The target is a ClpS core domain-containing adaptor protein from Planctomycetota.

Target sequence: MSQTIELPTETPARPSQAMPQWAVRLHNDNKNDMVFVVTALVQLVRLPAKDATERTLEAHNHGSAIIFQTHREHAELIQDQLQSKGLSATIEKN

Starting nanobody, numbered sequentially along the chain: QVQLQESGGGLVQAGGSLRLSCAASGRLGSFLQYGWFRKAPGKEREFVAAINLVESTTYYADSVKGRFAFSRDNAKNTVYLQMNSLKPEDTAVYYCVAGNSYEVEDIKGGDYVYWGQGTQVTVSS

This is the structural model for those sequences.
């Protein structure tokens, strides 16, 4: 399977960049305040405030932004959490 | 489309106080930063104060630290500048500003999307 990569398994709690195969994408919307969106990314995705601000502005200026990359089940959870706050979020395979 | 309306300016004696208000036509959270700049005749526009609404971090020009205080009221979509211990050198037109820059250099450098019409503050000796 092209999504599976042989990695050192001795420290599974610290996966490399090659492990995450799913991205969470935030889409621009006109319903939510900029502060609300940034705050949701900090609280739900645990992004540093600077990163959350940059991703929110990218979505605003370019229509969408990838805000996090992780395993499928975690990406689905993040998507559900963001959607429960009224944000427009999708997931996509890398 | 978003309008910023300043009020609270006027004539005051040195050592006195004023509170400037800036009412936004929309919700404050539509922008990440709000601030105040001032322009005196014959001088360049200068930074006075700003707030980052995400972290509630405030910034002040050295010339006003300890004398001016920035605050906000989200329910009224208004930001304020409390100005105490006023000096003749504080005489200027004060402008409310709103924008989305995160870096301190841009926040202090005037990288804002909207500018109010300004309110005159005159401090007499």
């Amino acid at each position: 399977m092209s999504q599976t990569i042989e990695l050192p398994t001795e420290t599974p709690a610290r996966p490399s960049q090659a492990m995450p195969q799913w991205a969470v994408r935030l889409h621009n919307d006109n319903k939510n305040d900029m502060v609300f969106v940034v705050t949701a990314l900090v609280q739900l995705v645990r992004l540093p405030a600077k990163d959350a601000t940059e991703r929110t502005l990218e979505a605003h200026n370019h229509g969408s932004a990838i805000i996090f990359q992780t395993h499928r089940e975690h990406a689905e959870l993040i998507q559900d959490q963001l959607q429960s706050k009224g944000l427009s979020a999708t997931i996509e395979k890398n | 489309q978003v309008q910023l309306q300043e009020s609270g300016g006027g004539l005051v004696q040195a050592g006195g106080s004023l509170r400037l208000s800036c009412a936004a036509s929309g919700r404050l959270g539509s922008f990440l930063q709000y601030g105040w700049f001032r322009k005196a005749p014959g001088k360049e526009r200068e930074f006075v104060a700003a707030i980052n609404l995400v972290e509630s971090t405030t910034y002040y020009a050295d010339s006003v630290k300890g004398r001016f205080a920035f605050s906000r009221d989200n329910a009224k979509n208004t930001v304020y500048l409390q100005m105490n211990s006023l000096k003749p050198e504080d005489t200027a037109v004060y402008y409310c500003v709103a924008g989305n820059s995160y870096e301190v250099e841009d926040i202090k450098g005037g990288d804002y999307v909207y500018w109010g019409q300004g309110t005159q503050v005159t401090v007499s000796s």

Every structure and binding outcome you will meet here was computed, and none was measured.

## Mutant 1: position 100

We begin in the binder's CDR3, where Asn100 rested against the target's Leu57. The mutation was Asn100Ala. The result was likely a far poorer binder than the working design, which at this point was the starting nanobody. No reliable pose emerged, so we can only infer that alanine was too short to keep the contact with that helix.

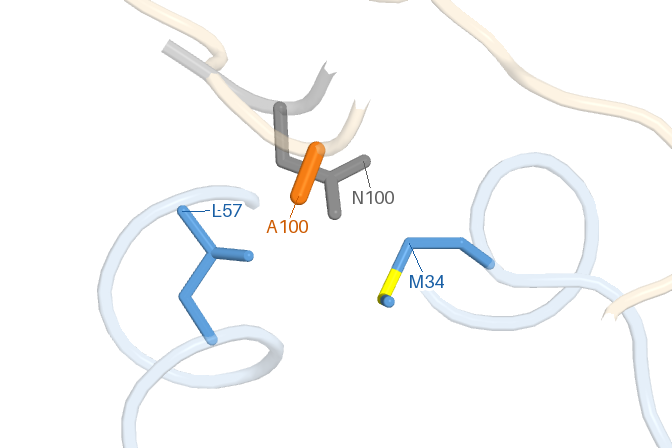
Asn100Ala laid onto the earlier pose near the target's Met34 and Leu57, with the old side chain gray, the new one orange and target residues blue. Dashes in these pictures mark polar contacts in a single prediction; a bond that most other predictions lack is treated as absent in the text.

## Mutant 2: positions 27, 29, 31 and 53

Next came Arg27Lys, Gly29Asn and Phe31Leu in CDR1, with Leu53Lys in CDR2. Arg27 had formed a salt bridge with the target's Asp33, and Gly29 had made backbone-to-backbone hydrogen bonds with its Met34 and Val35. Phe31 had grazed that valine, while Leu53 lay against it. The predicted interaction lost a great deal of strength, and the binder could not be placed with confidence. A charged lysine beside a greasy valine is one suspect among the four.

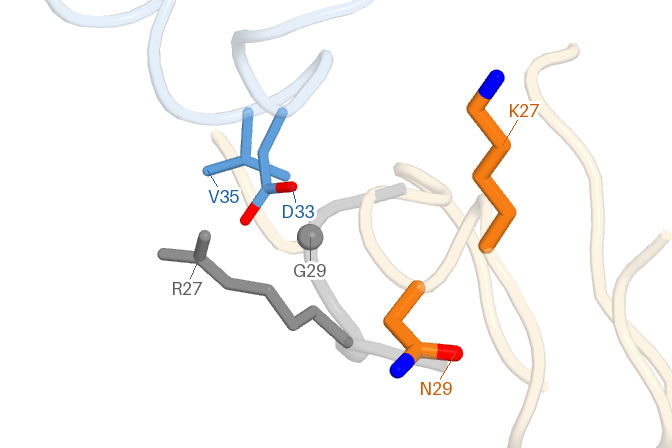
Gly29Asn and Arg27Lys laid onto the earlier pose, with the target's Asp33 and Val35.

## Mutant 3: positions 27, 31, 53 and 100

This mutant combined Arg27Lys, Phe31Leu, Leu53Ile and Asn100Asp. Arg27 had paired with the target's Asp33, Phe31 and Leu53 had bordered its Val35, and Asn100 had touched its Leu57. The set was predicted to hinder binding severely, and again gave no trustworthy pose. The swaps look conservative, but lysine lacks arginine's broad hydrogen-bonding head, and aspartate brings a charge toward a leucine.

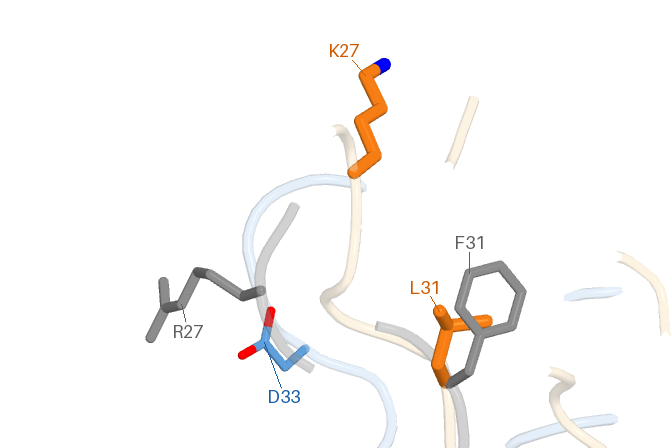
Arg27Lys and Phe31Leu laid onto the earlier pose, with the target's Asp33.

## Mutant 4: position 27

Now consider Arg27Ala alone, at the residue that both packed and paired with the target's Asp33. It rendered the binder far less potent in the prediction. Alanine made no lasting contact, and the binder's Gly29 also lost both backbone hydrogen bonds to the target's Met34 and Val35. Arginine probably helped hold CDR1 where those bonds could form.

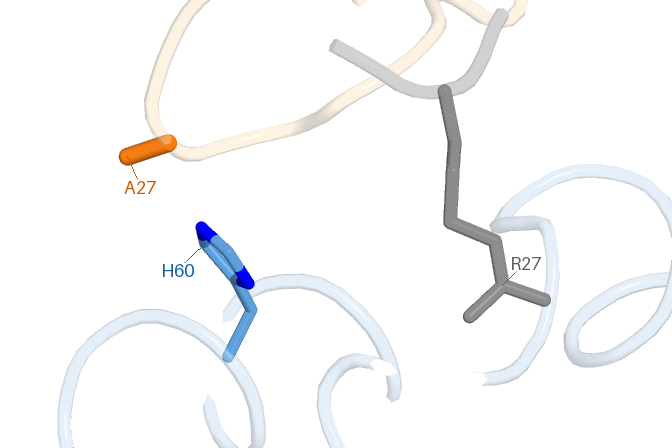
Arg27Ala, with the old binder laid onto the new pose and the target's His60 drawn.

## Mutant 5: positions 29, 31, 53 and 100

Here we had Gly29Ala, Phe31Asn, Leu53His and Asn100Thr. The first three original residues had gathered around the target's Val35, and the fourth had met its Leu57. With these engineered in, the target was expected to find the binder a much looser partner. There was no dependable pose to inspect, though two hydrophobic neighbors of the valine had turned polar, which may have contributed.

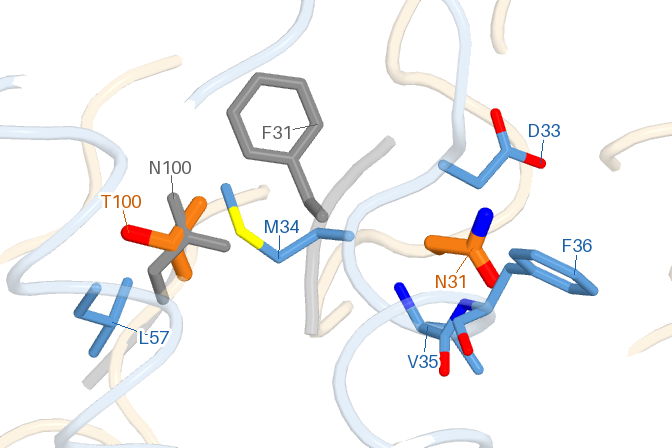
Asn100Thr and Phe31Asn laid onto the earlier pose, with the target's Asp33, Met34, Val35, Phe36 and Leu57.

## Mutant 6: positions 27, 29, 32 and 54

The mutations were Arg27Ile, Gly29Ser, Leu32Ser and Val54Ile. Arg27 and Gly29 had held the target's stretch from Asp33 to Val35. Leu32 had nestled among its Met34, Val35, Val38 and Thr53, and Val54 had touched its Val38. The computed outcome was a heavily destabilized complex with no clear pose. Giving up a salt bridge and a central hydrophobic side chain together was plausibly too much.

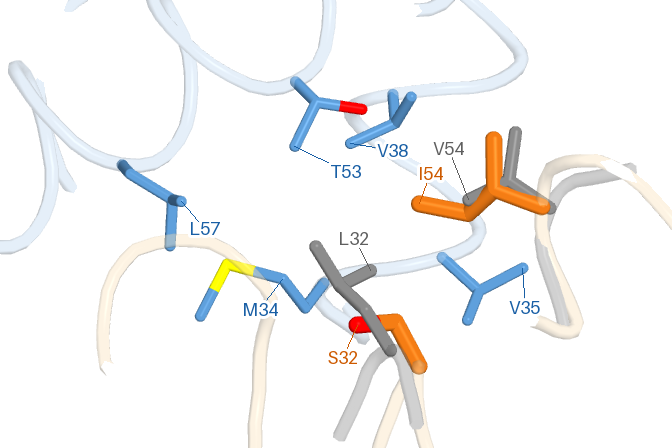
Leu32Ser and Val54Ile laid onto the earlier pose, with the target's Met34, Val35, Val38, Thr53 and Leu57.

## Mutant 7: position 27

Arg27Thr put a small polar residue in place of the partner of the target's Asp33. This was likely a much poorer binder than the working design. Threonine held no steady contact and Gly29 again lost both backbone bonds, although the binder's Leu28 found the target's His60. As with alanine, the loop seems to have shifted without its long, positive anchor.

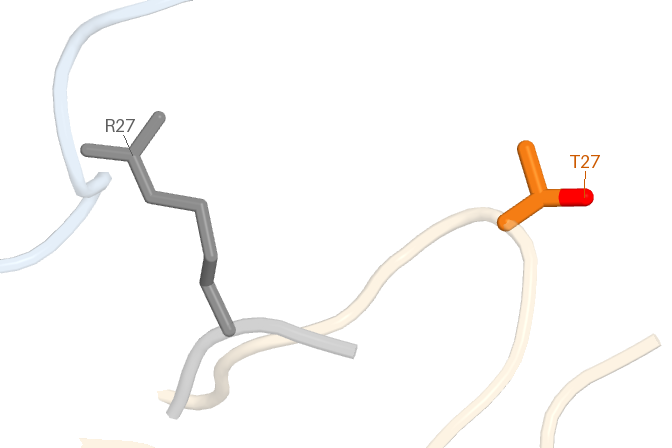
Arg27Thr, with the old binder laid onto the new pose.

## Mutant 8: positions 27, 29, 100 and 102

Take next Arg27Glu, Gly29Ala, Asn100Tyr and Tyr102Asp. In CDR1, the old residues had engaged the target's Asp33, Met34 and Val35. In CDR3, Asn100 had met the target's Leu57, and Tyr102 its Lys50 and Thr53. The modelled interaction weakened drastically, leaving no credible pose. Glutamate could repel the target's Asp33, and aspartate cannot supply a ring's packing surface, but we cannot apportion the blame.

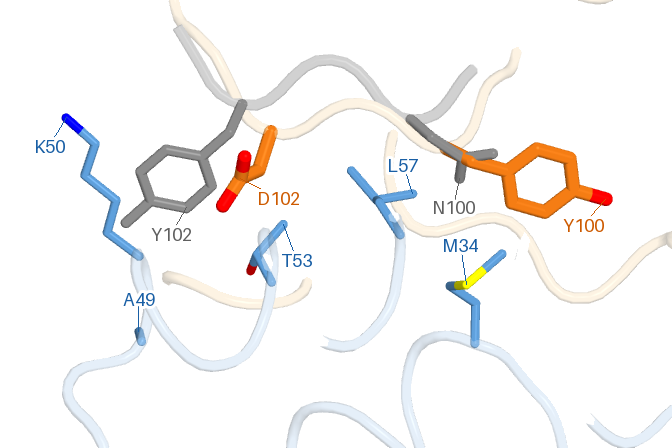
Tyr102Asp and Asn100Tyr laid onto the earlier pose, with the target's Met34, Ala49, Lys50, Thr53 and Leu57.

## Mutant 9: positions 27, 29, 30 and 103

This one carried Arg27Pro, Gly29Glu, Ser30Asp and Glu103Asp. Beside the CDR1 anchors Arg27 and Gly29, Ser30 had brushed the target's Asp33 and Met34, while Glu103 had formed a salt bridge with its Lys50. Together they were predicted to hinder binding.

Pro27 lost touch with the target. Glu29, however, kept both backbone bonds and packed against the target's Asp33 and Val35, so those bonds did not strictly need glycine. Asp30 remained peripheral, and Asp103 kept the salt bridge. The missing arginine is a reasonable suspect.

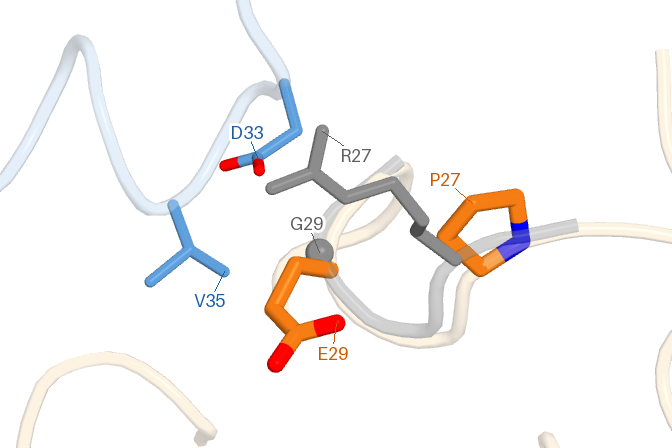
Gly29Glu and Arg27Pro, with the target's Asp33 and Val35.

## Mutant 10: position 53

Leu53Trp enlarged the CDR2 residue that leaned on the target's Val35. It left the binder far less potent by prediction, and without a convincing pose. Tryptophan is hydrophobic too, but its rigid double ring may not have fitted there.

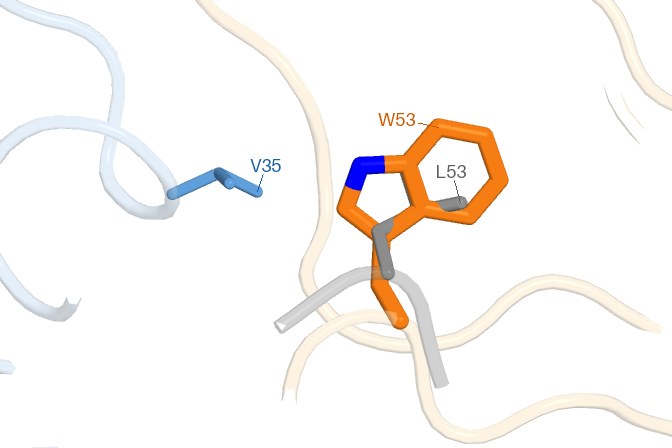
Leu53Trp, with the target's Val35.

## Mutant 11: position 30

Ser30Asp now came alone, at a residue that only skimmed the target's Asp33 and Met34. The target was expected to find this a tighter partner, and it became the working design. Aspartate touched the same two residues just as lightly, so the contacts do not explain the gain. An effect on the shape of CDR1 is one possibility.

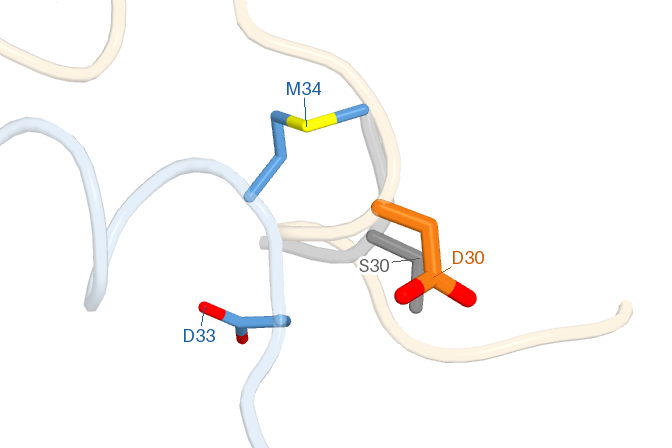
Ser30Asp, with the target's Asp33 and Met34.

## Mutant 12: position 32

With Asp30 in place, Leu32Ile altered the side chain lying among the target's Met34, Val35, Val38 and Thr53. It stabilized the predicted complex and was carried forward. Isoleucine kept the first three contacts and released Thr53, which now made a hydrogen bond with the binder's Tyr102. The binder's Val54 also reached the target's Val35. Moving the branch closer to the backbone apparently let these neighbors settle in.

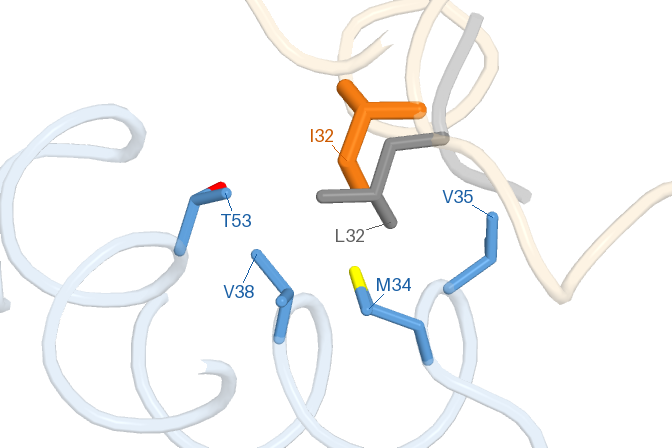
Leu32Ile, with the target's Met34, Val35, Val38 and Thr53.

## Mutant 13: positions 29, 31, 54 and 102

Then came Gly29Leu, Phe31Leu, Val54Ile and Tyr102Phe. Gly29 had bonded to the target's backbone, Phe31 had grazed its Val35, and Val54 had covered its Val35 and Val38. Tyr102 had lain along its Ala49, Lys50 and Thr53, hydrogen bonding to the last. This was likely a far poorer binder than the working design.

Leu31, Ile54 and Phe102 kept their predecessors' packing, but phenylalanine had no hydroxyl to offer. Leu29 touched the target's Asn30 and Asp33 and retained only the backbone bond to Met34. The binder's Arg27 lost its packing on Asp33 and a hydrogen bond to the backbone of the target's Lys31, and Ile32 left the target's Val38. Extra hydrophobic surface seemingly could not repay these losses.

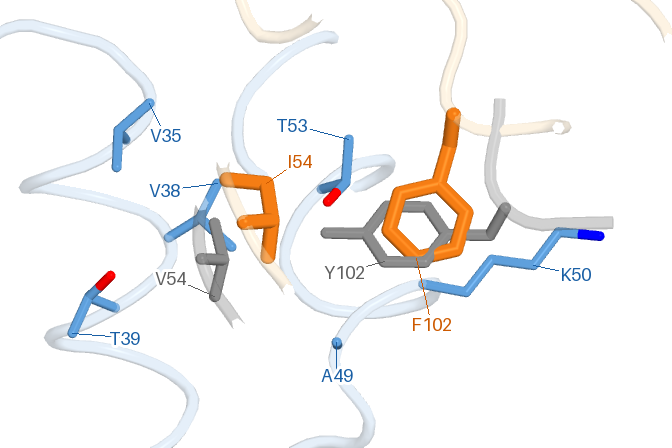
Tyr102Phe and Val54Ile, with the target's Val35, Val38, Thr39, Ala49, Lys50 and Thr53.

## Mutant 14: position 54

Val54Leu lengthened the side chain over the target's Val35 and Val38. The predicted interaction lost strength against the working design. Leucine kept both contacts, but the binder's Ile32 lost the target's Val38, its Glu55 lost the target's Ala49, and its Tyr102 no longer hydrogen bonded to the target's Thr53. In this setting, the added bulk probably displaced its neighbors.

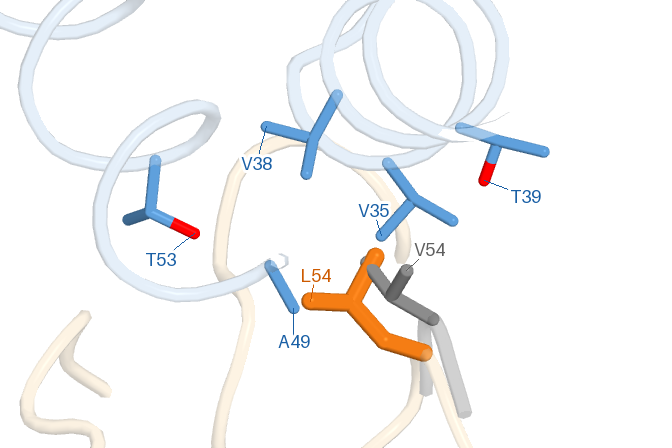
Val54Leu, with the target's Val35, Val38, Thr39, Ala49 and Thr53.

## Mutant 15: position 31

Phe31Ile changed a residue that scarcely reached the target's Val35. It was predicted to hinder binding badly. Isoleucine was just as marginal, but the loop's contacts changed around it. The binder's Asp30 gained packing on the target's Met34 and a hydrogen bond to its His60. Meanwhile, Arg27 lost its hold on the target's Lys31 and Asp33, and Gly29 its bond to the target's Val35. I would infer that the aromatic ring had supported CDR1's shape.

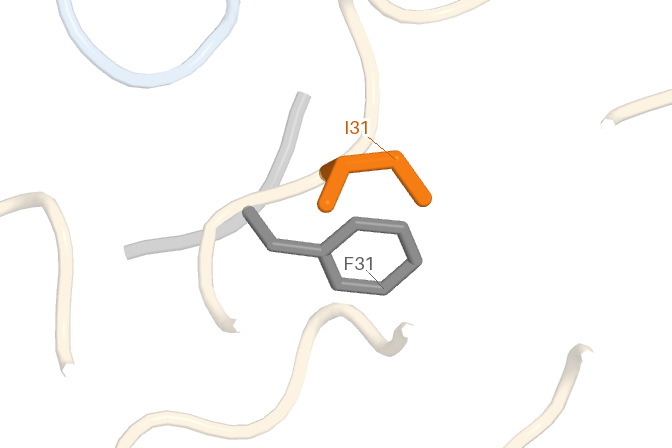
A close-up of Phe31Ile.

## Mutant 16: position 32

Ile32Met put a longer, flexible chain against the target's Met34, Val35 and Val38. It made the binder less potent in the model. Methionine kept those contacts and also reached the target's Thr53, while the binder's Tyr102 lost its hydrogen bond there. Notice the parallel with leucine: both touched that threonine, and both may have crowded out the tyrosine's hydroxyl.

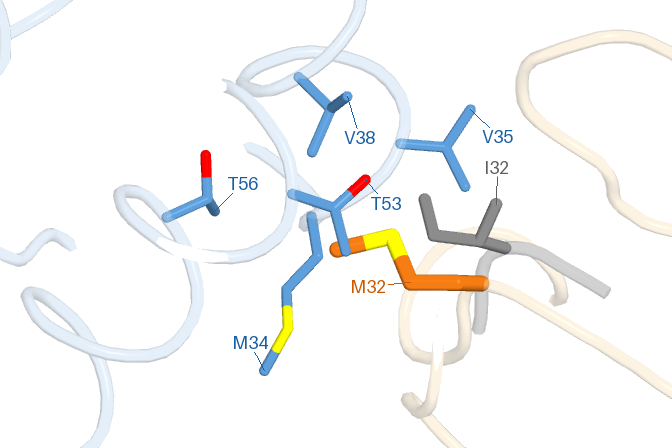
Ile32Met, with the target's Met34, Val35, Val38, Thr53 and Thr56.

## Mutant 17: position 53

Leu53Tyr placed a ring where leucine had met the target's Val35. The target was expected to find this a looser partner. Tyrosine still touched the valine, but the binder's Val54 no longer did. Taken with tryptophan, this suggests that bulky aromatics suit the spot less well than leucine.

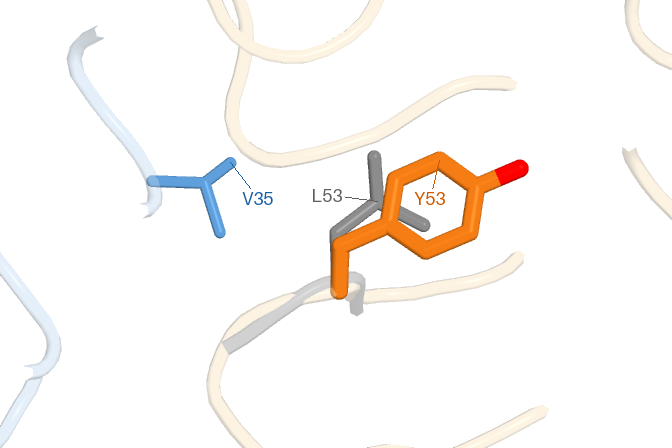
Leu53Tyr, with the target's Val35.

## Mutant 18: positions 31, 54, 100 and 109

This mutant joined Phe31Tyr, Val54Leu, Asn100Arg and Gly109Ala. Phe31 had brushed the target's Val35, Val54 had covered its Val35 and Val38, Asn100 had touched its Leu57, and Gly109 had made no regular contact. The combination stabilized the computed complex and became the working design.

Arg100 spanned the target's Met34, Leu57 and His60 and hydrogen bonded to the histidine. Tyr31, Leu54 and Ala109 showed the same contacts as before. The binder's Glu103 added packing on the target's Lys50, while Ile32 lost both target valines and Glu55 lost the target's Ala49. Arginine, with a greasy stem and a polar tip, is an appealing explanation, especially as Val54Leu alone had been unfavorable. It was never tested by itself, though, so the credit stays with the group.

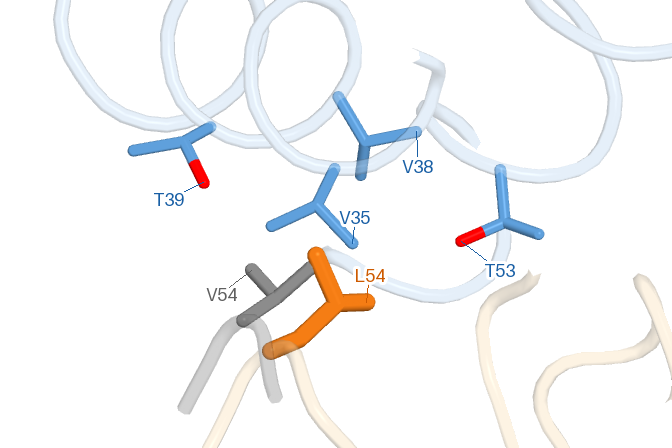
Val54Leu, with the target's Val35, Val38, Thr39 and Thr53.

## The design and its target

That mutant was the best overall, with a confidently modelled interface and far better predicted binding than the start. It carried Ser30Asp, Phe31Tyr, Leu32Ile, Val54Leu, Asn100Arg and Gly109Ala.

Final sequence: QVQLQESGGGLVQAGGSLRLSCAASGRLGDYIQYGWFRKAPGKEREFVAAINLLESTTYYADSVKGRFAFSRDNAKNTVYLQMNSLKPEDTAVYYCVAGRSYEVEDIKAGDYVYWGQGTQVTVSS

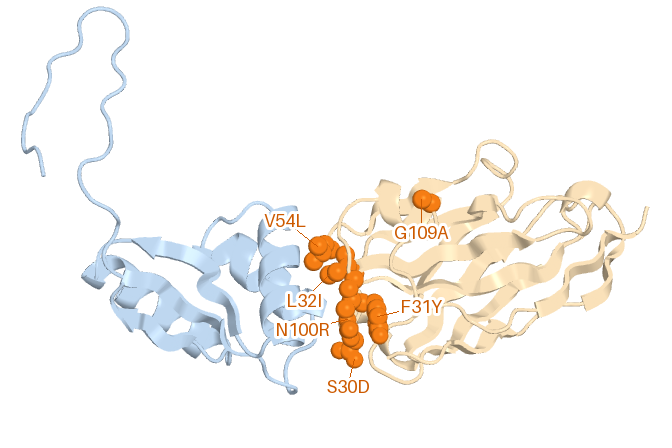
The whole final complex, with the target pale blue, the binder pale orange and the side chains that differ from the start as orange spheres.

So what does this target want? In CDR1, the predictions favored Arg27 against the target's Lys31 and Asp33, with Gly29 bonding to the backbone of its Met34 and Val35. They also favored Asp30 and an aromatic residue at 31, though neither touched much. Over the target's hydrophobic Met34, Val35 and Val38, they favored moderate aliphatic side chains: isoleucine at 32, leucine at 53, and valine at 54, or leucine in the final combination.

In CDR3, the favored design had the long Arg100 reaching the target's Met34, Leu57 and His60, the ring of Tyr102 along its Ala49, Lys50 and Thr53, and the acidic Glu103 paired with that lysine. The predictions argued against short side chains at 27 and 100, isoleucine at 31, methionine at 32, large rings at 53, and changes that pulled CDR1 away from the target's backbone.